Designing a minibinder against an ArsR family regulator

A phenylalanine near the start of the target chain sits among side chains from both contacting helices of the binder. It belongs to an ArsR family transcriptional regulator from Alphaproteobacteria, possibly shown here as a single domain.

Target: MTEGFRDFTAESRRVFILRLLVEDGGSLNESVIFRGSEHGFSKRTTRDEIRADLDLLRERGCVTEEWFKGKLRVVSITDRGTDAAQGKIFVAGVEQSRWEDR

Starting binder, 93 residues: EEEEEEEEEEEGGSSIRIRRFLLRFERFYFRRTLRYLKRALRNGNFDGLTLDTVERLFETYRELREIYGDLIPEEEFEELFRVLEEIRERLEQ

A model of the two together, with the target as the first chain:
């Protein structure tokens, strides 16, 4: 079920996505999220990993999505996702840790 | 042949803020990773930590030290490499 370090890494990547959304106005398209992950998290992250993360975050209620022309996913953070990004609530599959502490 | 991502860099002060966010997150993630690895070593639980994964972590953090040497104190990098070496040794026994 769990993969230990793999789960740790994926959970960190998912909270990074939420924090990026909070930092950059609450809505981003999938390509911008992937580019942000490449620059700030690790160049070793694949686009398929980001897509799976976004699917999970949507399933957990942390983001909503719209599809432009069936090809471009635009992702928007929810209030639940914002609380998760800040570490205020636990969401399965998302790292819970303090952010914006001193 | 797909284009490189470079068109989203210029929104004024927004670009500076995002870059500062990314650097802050990288430091935060480094420290959480070090804590995770120390706990894994202490508990003897290496799920998801194969020899191949450990080797990739060595390469990743050698690169990060080159790039972010002034972001993270050198002694923290040294501690991380020491912990990775110990994990590798345990995986090899």
């Amino acid at each position: 079920m769990t993969e230990g370090f793999r789960d740790f890494t994926a959970e960190s990547r998912r909270v990074f996505i939420l924090r990026l959304l909070v930092e950059d106005g609450g809505s981003l398209n999938e390509s911008v999220i992937f580019r942000g992950s490449e620059h700030g998290f690790s160049k070793r992250t694949t686009r398929d990993e980001i897509r799976a993360d976004l699917d999970l975050l949507r399933e957990r209620g942390c983001v909503t999505e719209e599809w432009f022309k069936g090809k471009l996913r635009v992702v928007s953070i929810t209030d639940r996702g914002t609380d998760a990004a800040q570490g205020k609530i636990f969401v399965a599959g998302v790292e819970q840790s303090r952010w914006e502490d001193r | 042949e797909e284009e490189e991502e470079e068109e989203e860099e210029e929104e004024g002060g927004s670009s500076i803020r995002i870059r500062r966010f990314l650097l802050r997150f990288e430091r935060f993630y480094f420290r959480r990773t070090l804590r995770y690895l120390k706990r894994a070593l202490r508990n003897g639980n290496f799920d998801g930590l194969t020899l191949d994964t450990v080797e990739r972590l060595f390469e990743t953090y050698r690169e990060l030290r080159e790039i972010y040497g002034d972001l993270i104190p050198e002694e923290e990098f040294e501690e991380l490499f020491r912990v990775l070496e110990e994990i590798r040794e345990r995986l090899e026994q």

All structures here are computed, and the binding outcomes are judged from those models rather than measured. Each round makes one binder edit to the working design, the best so far.

1. Problem: What does D47H do in the binder's loop? Solution: Computed binding stays about level. Aspartate and histidine both allow a backbone-to-backbone hydrogen bond with target F5, which needs no particular side chain. Histidine also touches target E3, to no evident benefit. The edit is not kept.

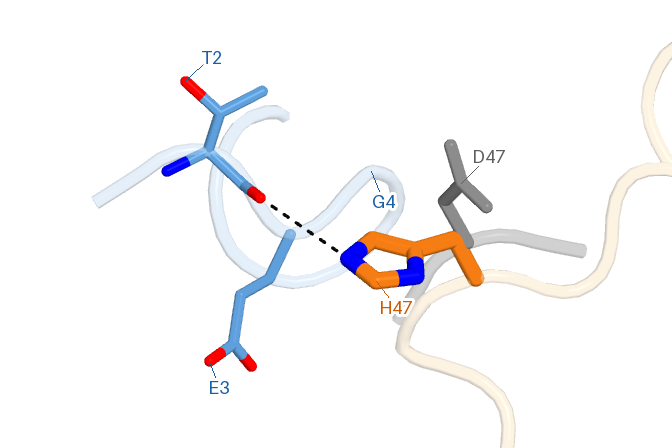
D47H beside target T2, E3 and G4, with the old side chain gray, the new one orange and target residues blue, as in all close-ups. Only one of the repeated predictions is pictured each time, with dashes for its possible hydrogen bonds; the text goes by what most predictions agree on, which may be fewer bonds.

2. Problem: How does L57F fare on helix 2? Solution: It is predicted to impair binding severely. Both residues lie against target F5, but binder F25 now loses target R19, and binder T33 loses target F8. The bulkier ring may nudge helix 1 out of place. Leucine stays.

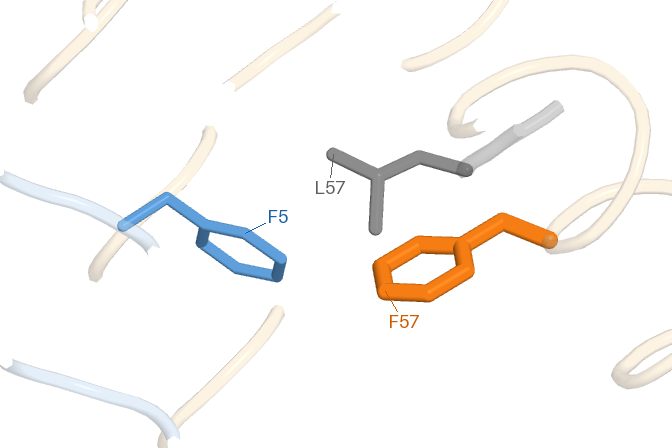
L57F with target F5.

3. Problem: What happens with F21Y on helix 1? Solution: Computed binding goes down sharply. Tyrosine retains the phenylalanine's contacts with target F16, R19, L20, E23 and W99, and hydrogen-bonds to the F16 backbone. Some contacts form elsewhere, but binder I18 loses target E23, while binder R32 and T33 lose target F8. Fitting the hydroxyl may shift the helix, and the edit is dropped.

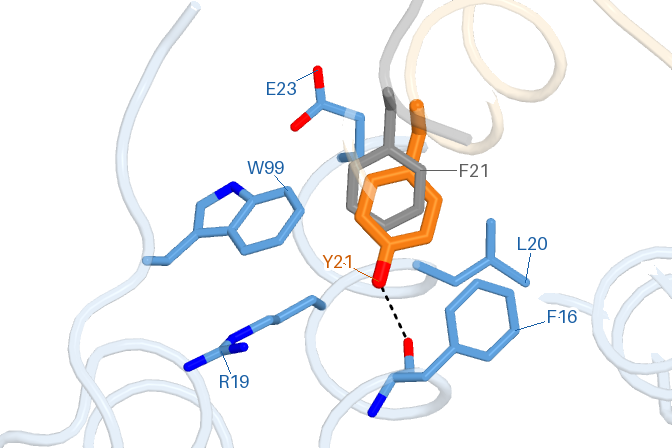
F21Y among target F16, R19, L20, E23 and W99.

4. Problem: What comes of R32M, further along helix 1? Solution: It is expected to reduce affinity greatly and is set aside. Arginine rests on target F8 and forms a salt bridge with target E95. Methionine cannot supply that charge, a plausible cause, though the variant has no reliable pose to inspect.

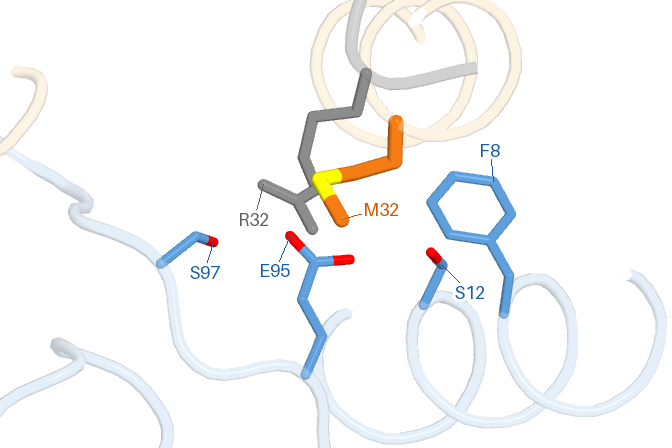
R32M laid onto the earlier pose, with target F8, S12, E95 and S97.

5. Problem: How does L22F on helix 1 compare? Solution: It comes out far behind in the prediction. Leucine touches target F16 and H39, and phenylalanine adds L20 and G36. However, binder I18, F25 and T33 lose target E23, R19 and F8, respectively, suggesting that the ring gains room at the expense of the helix's overall fit. Leucine remains.

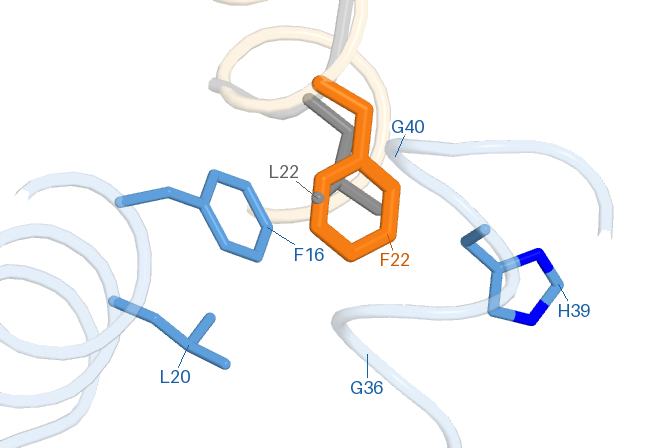
L22F with target F16, L20, G36, H39 and G40.

6. Problem: What is the effect of E63D on helix 2? Solution: Predicted binding is essentially unchanged. Neither acid holds a steady target contact here, so shortening the side chain probably matters little. Binder F28 picks up target E95, but the edit is not adopted.

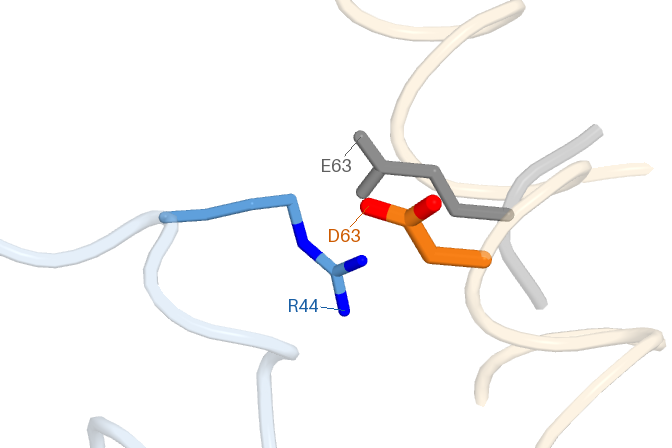
E63D near target R44.

7. Problem: Where does F28R on helix 1 lead? Solution: It is predicted to improve binding and enters the working design. Phenylalanine lies on target W99, whereas arginine sits near the like charge of target R19. Binder R24 and F25 also lose W99, while binder T33 gains target F5. These contacts do not readily explain the gain.

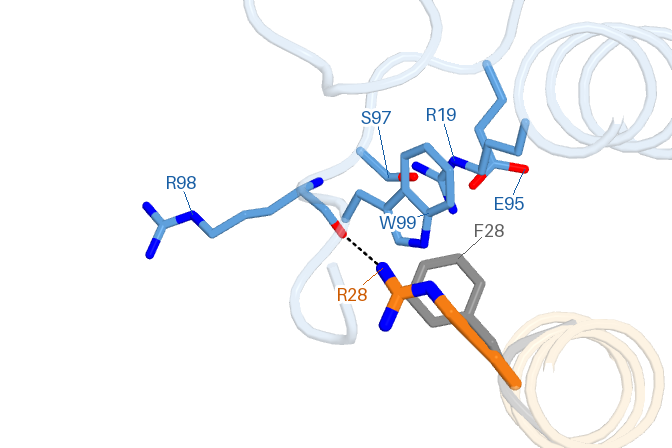
F28R with target R19, E95, S97, R98 and W99.

8. Problem: What does T33P do within helix 1? Solution: Computed binding drops steeply, and no dependable pose emerges. Threonine nestles against target F5 and F8. Proline lacks the backbone NH that a helix needs and probably distorts this stretch, so threonine stays.

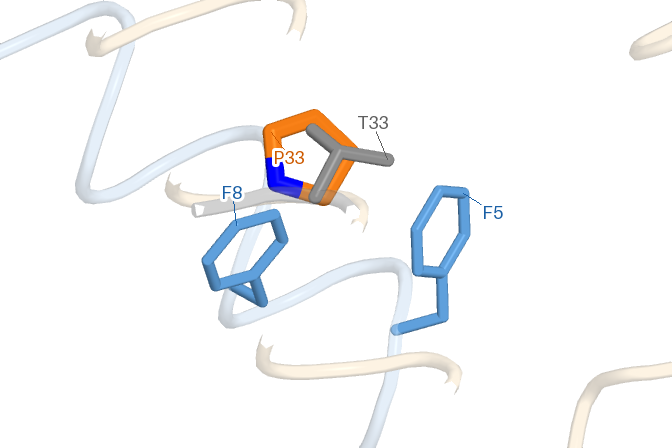
T33P laid onto the earlier pose, with target F5 and F8.

9. Problem: How does R32H fare on the same helix? Solution: It is predicted to impair binding heavily, leaving the pose uncertain. Histidine is shorter than arginine and mostly uncharged. Together with the methionine result, this suggests that spanning target F8 and E95 takes both length and positive charge. Arginine is retained.

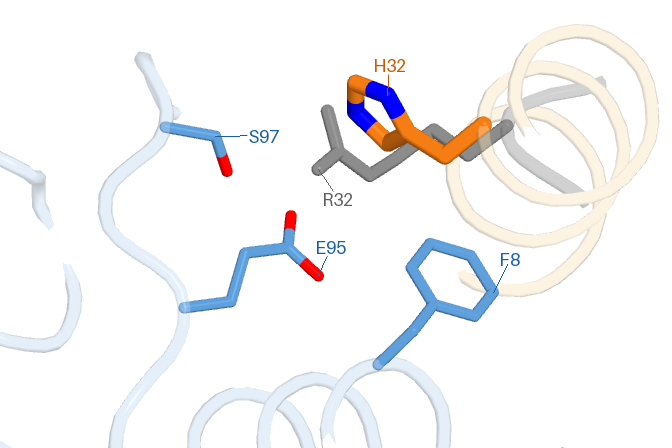
R32H laid onto the earlier pose, with target F8, E95 and S97.

10. Problem: What follows from L49R in the loop? Solution: A large loss of affinity is expected, and the edit is discarded. Leucine helps enclose target F5. The variant cannot be placed with confidence, but a charge is probably a poor fit in this oily spot.

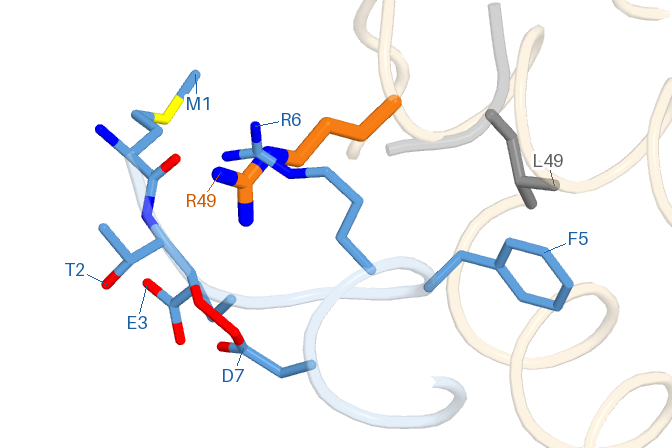
L49R laid onto the earlier pose, with target M1, T2, E3, F5, R6 and D7.

11. Problem: What happens with F25P in mid-helix 1? Solution: It falls far behind in the prediction, with no trustworthy pose. Phenylalanine covers target V15, F16, R19 and F41. Proline removes that broad surface and may kink the helix; either could account for the loss. Phenylalanine stays.

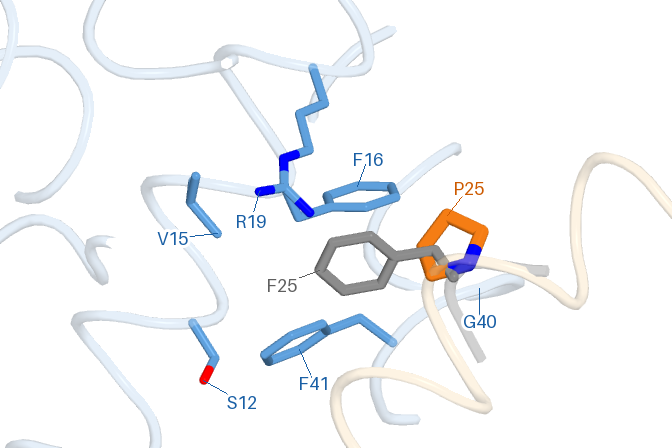
F25P laid onto the earlier pose, with target S12, V15, F16, R19, G40 and F41.

12. Problem: How does T53E on helix 2 compare? Solution: Computed binding holds steady. Glutamate touches target F5 as threonine does, perhaps through its carbon stem. Binder F25 and R28 gain contact with target W99 without a clear payoff, and the edit is not carried forward.

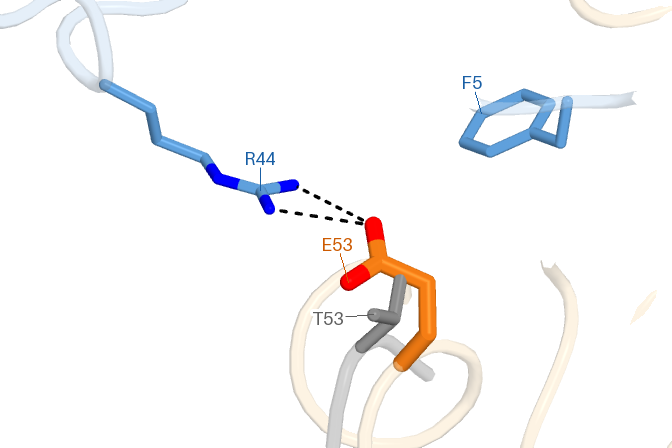
T53E with target F5 and R44.

13. Problem: What does Y36Q do on helix 1? Solution: It is expected to reduce affinity drastically and is rejected. Tyrosine lies against target G4, F5 and F8 and hydrogen-bonds to the F5 backbone. Glutamine can make hydrogen bonds too, but presumably cannot replace the ring; its pose is too uncertain to tell.

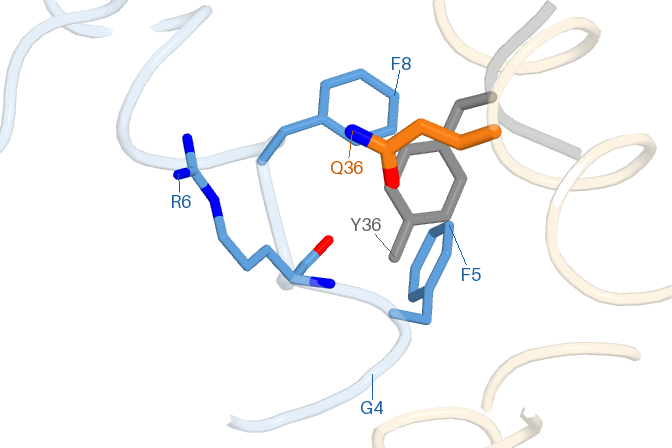
Y36Q laid onto the earlier pose, with target G4, F5, R6 and F8.

14. Problem: What comes of E26R on helix 1? Solution: Computed binding goes up, and the edit joins F28R in the working design. Glutamate merely touches target G40, while arginine hydrogen-bonds to the backbone of target H39 and F41. Its donor groups suit backbone carbonyls, which likely explains the gain. Binder L22 also reaches target G40, and binder R24 and F25 regain target W99.

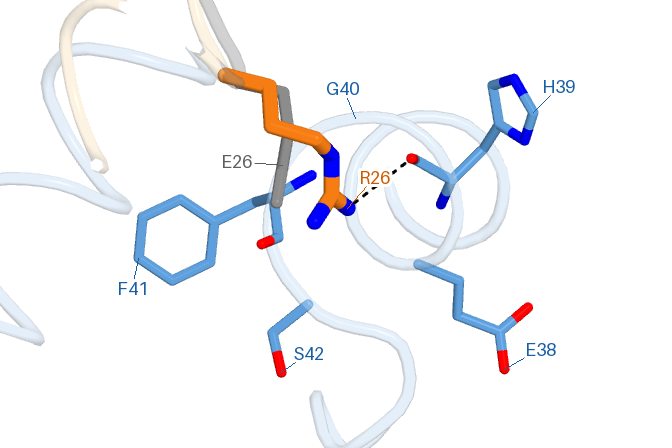
E26R with target E38, H39, G40, F41 and S42.

15. Problem: What is the effect of D47E in the loop? Solution: The prediction is roughly a tie, so aspartate stays. The backbone bond to target F5 persists, and glutamate adds contact with target T2, E3 and G4. Elsewhere, binder R26 gains a bond to the target E38 backbone, binder R28 loses one to target R98, and binder R24 and F25 leave target W99.

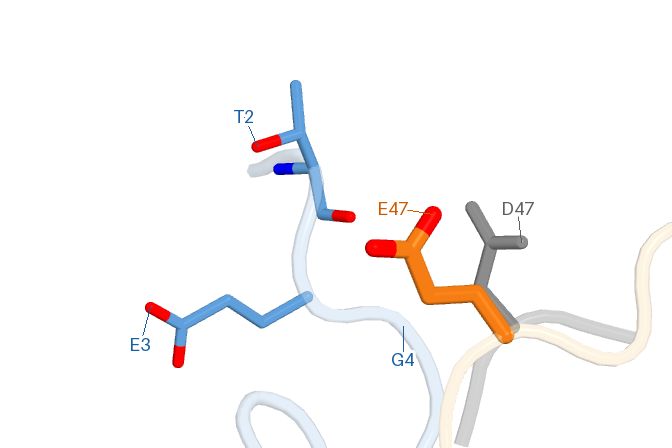
D47E beside target T2, E3 and G4.

16. Problem: Where does T60E on helix 2 lead? Solution: It is expected to enhance affinity and becomes part of the working design. Threonine only grazes target R44, whereas glutamate lies against it and hydrogen-bonds to target S42. Longer reach and a negative charge near arginine probably help. Binder R26 gains packing against target F41, although binder F25 loses F41, and binder R24 and F25 lose target W99.

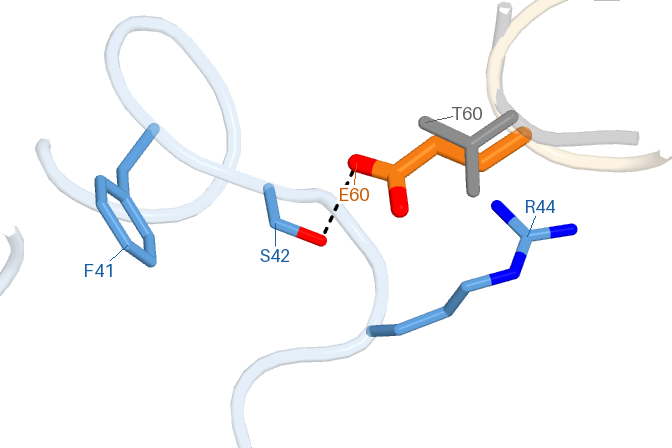
T60E with target F41, S42 and R44.

17. Problem: How does D47R fare in the loop? Solution: Predicted binding barely moves, and the edit is left out. Arginine brushes target E3 and G4 and preserves the backbone bond to target F5. Even reversing the charge makes little difference, suggesting that the backbone does the work here.

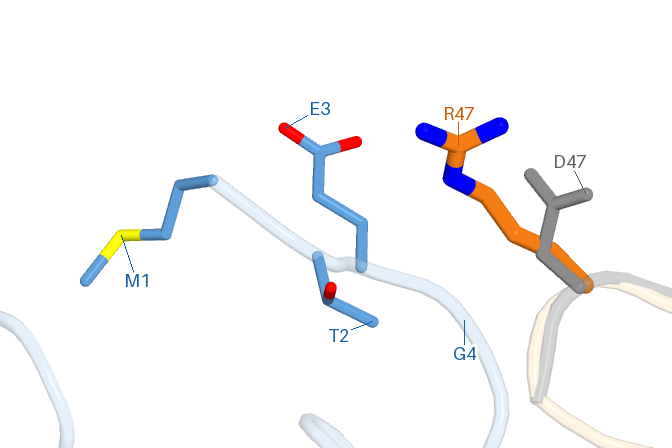
D47R beside target M1, T2, E3 and G4.

The best design combines F28R, E26R and T60E. It comes out far ahead of the start in the prediction, with a confidently modelled interface.

Final binder: EEEEEEEEEEEGGSSIRIRRFLLRFRRRYFRRTLRYLKRALRNGNFDGLTLDTVERLFEEYRELREIYGDLIPEEEFEELFRVLEEIRERLEQ

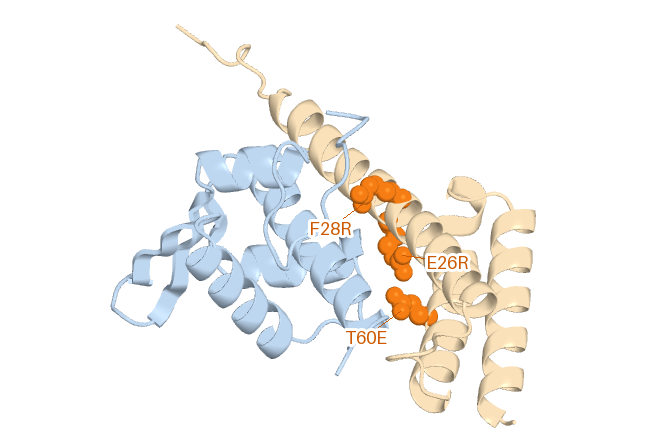
The final complex, with the target pale blue, the binder pale orange and side chains that differ from the start as orange spheres.

The predictions favor a snug, largely hydrophobic cradle for target F5 and F8, built from binder T33, Y36, L37, L49, T53 and L57. Positions 36, 49 and 57 do best with tyrosine, leucine and leucine among the residues tried. Position 53 tolerates glutamate, and position 47 offers its backbone with any side chain tested. Around target F16, the models favor phenylalanines at binder 21 and 25, with leucine at 22.

Around this core, they favor long, charged side chains. Binder R32 pairs with target E95, R26 bonds to the target F41 backbone, and E60 meets target S42 and R44. In the final model, binder R28 also reaches target E95 and S97, which may offset its closeness to target R19. Untested binder R17 and E59 form salt bridges with target E23 and R44, respectively, and binder E63 now pairs with R44 too.

The predictions argue against proline in helix 1, extra bulk at 21, 22 or 57, arginine at 49, and giving up R32 or Y36. A new local contact is no guarantee of better computed binding, especially when the rest of the helix loses its fit.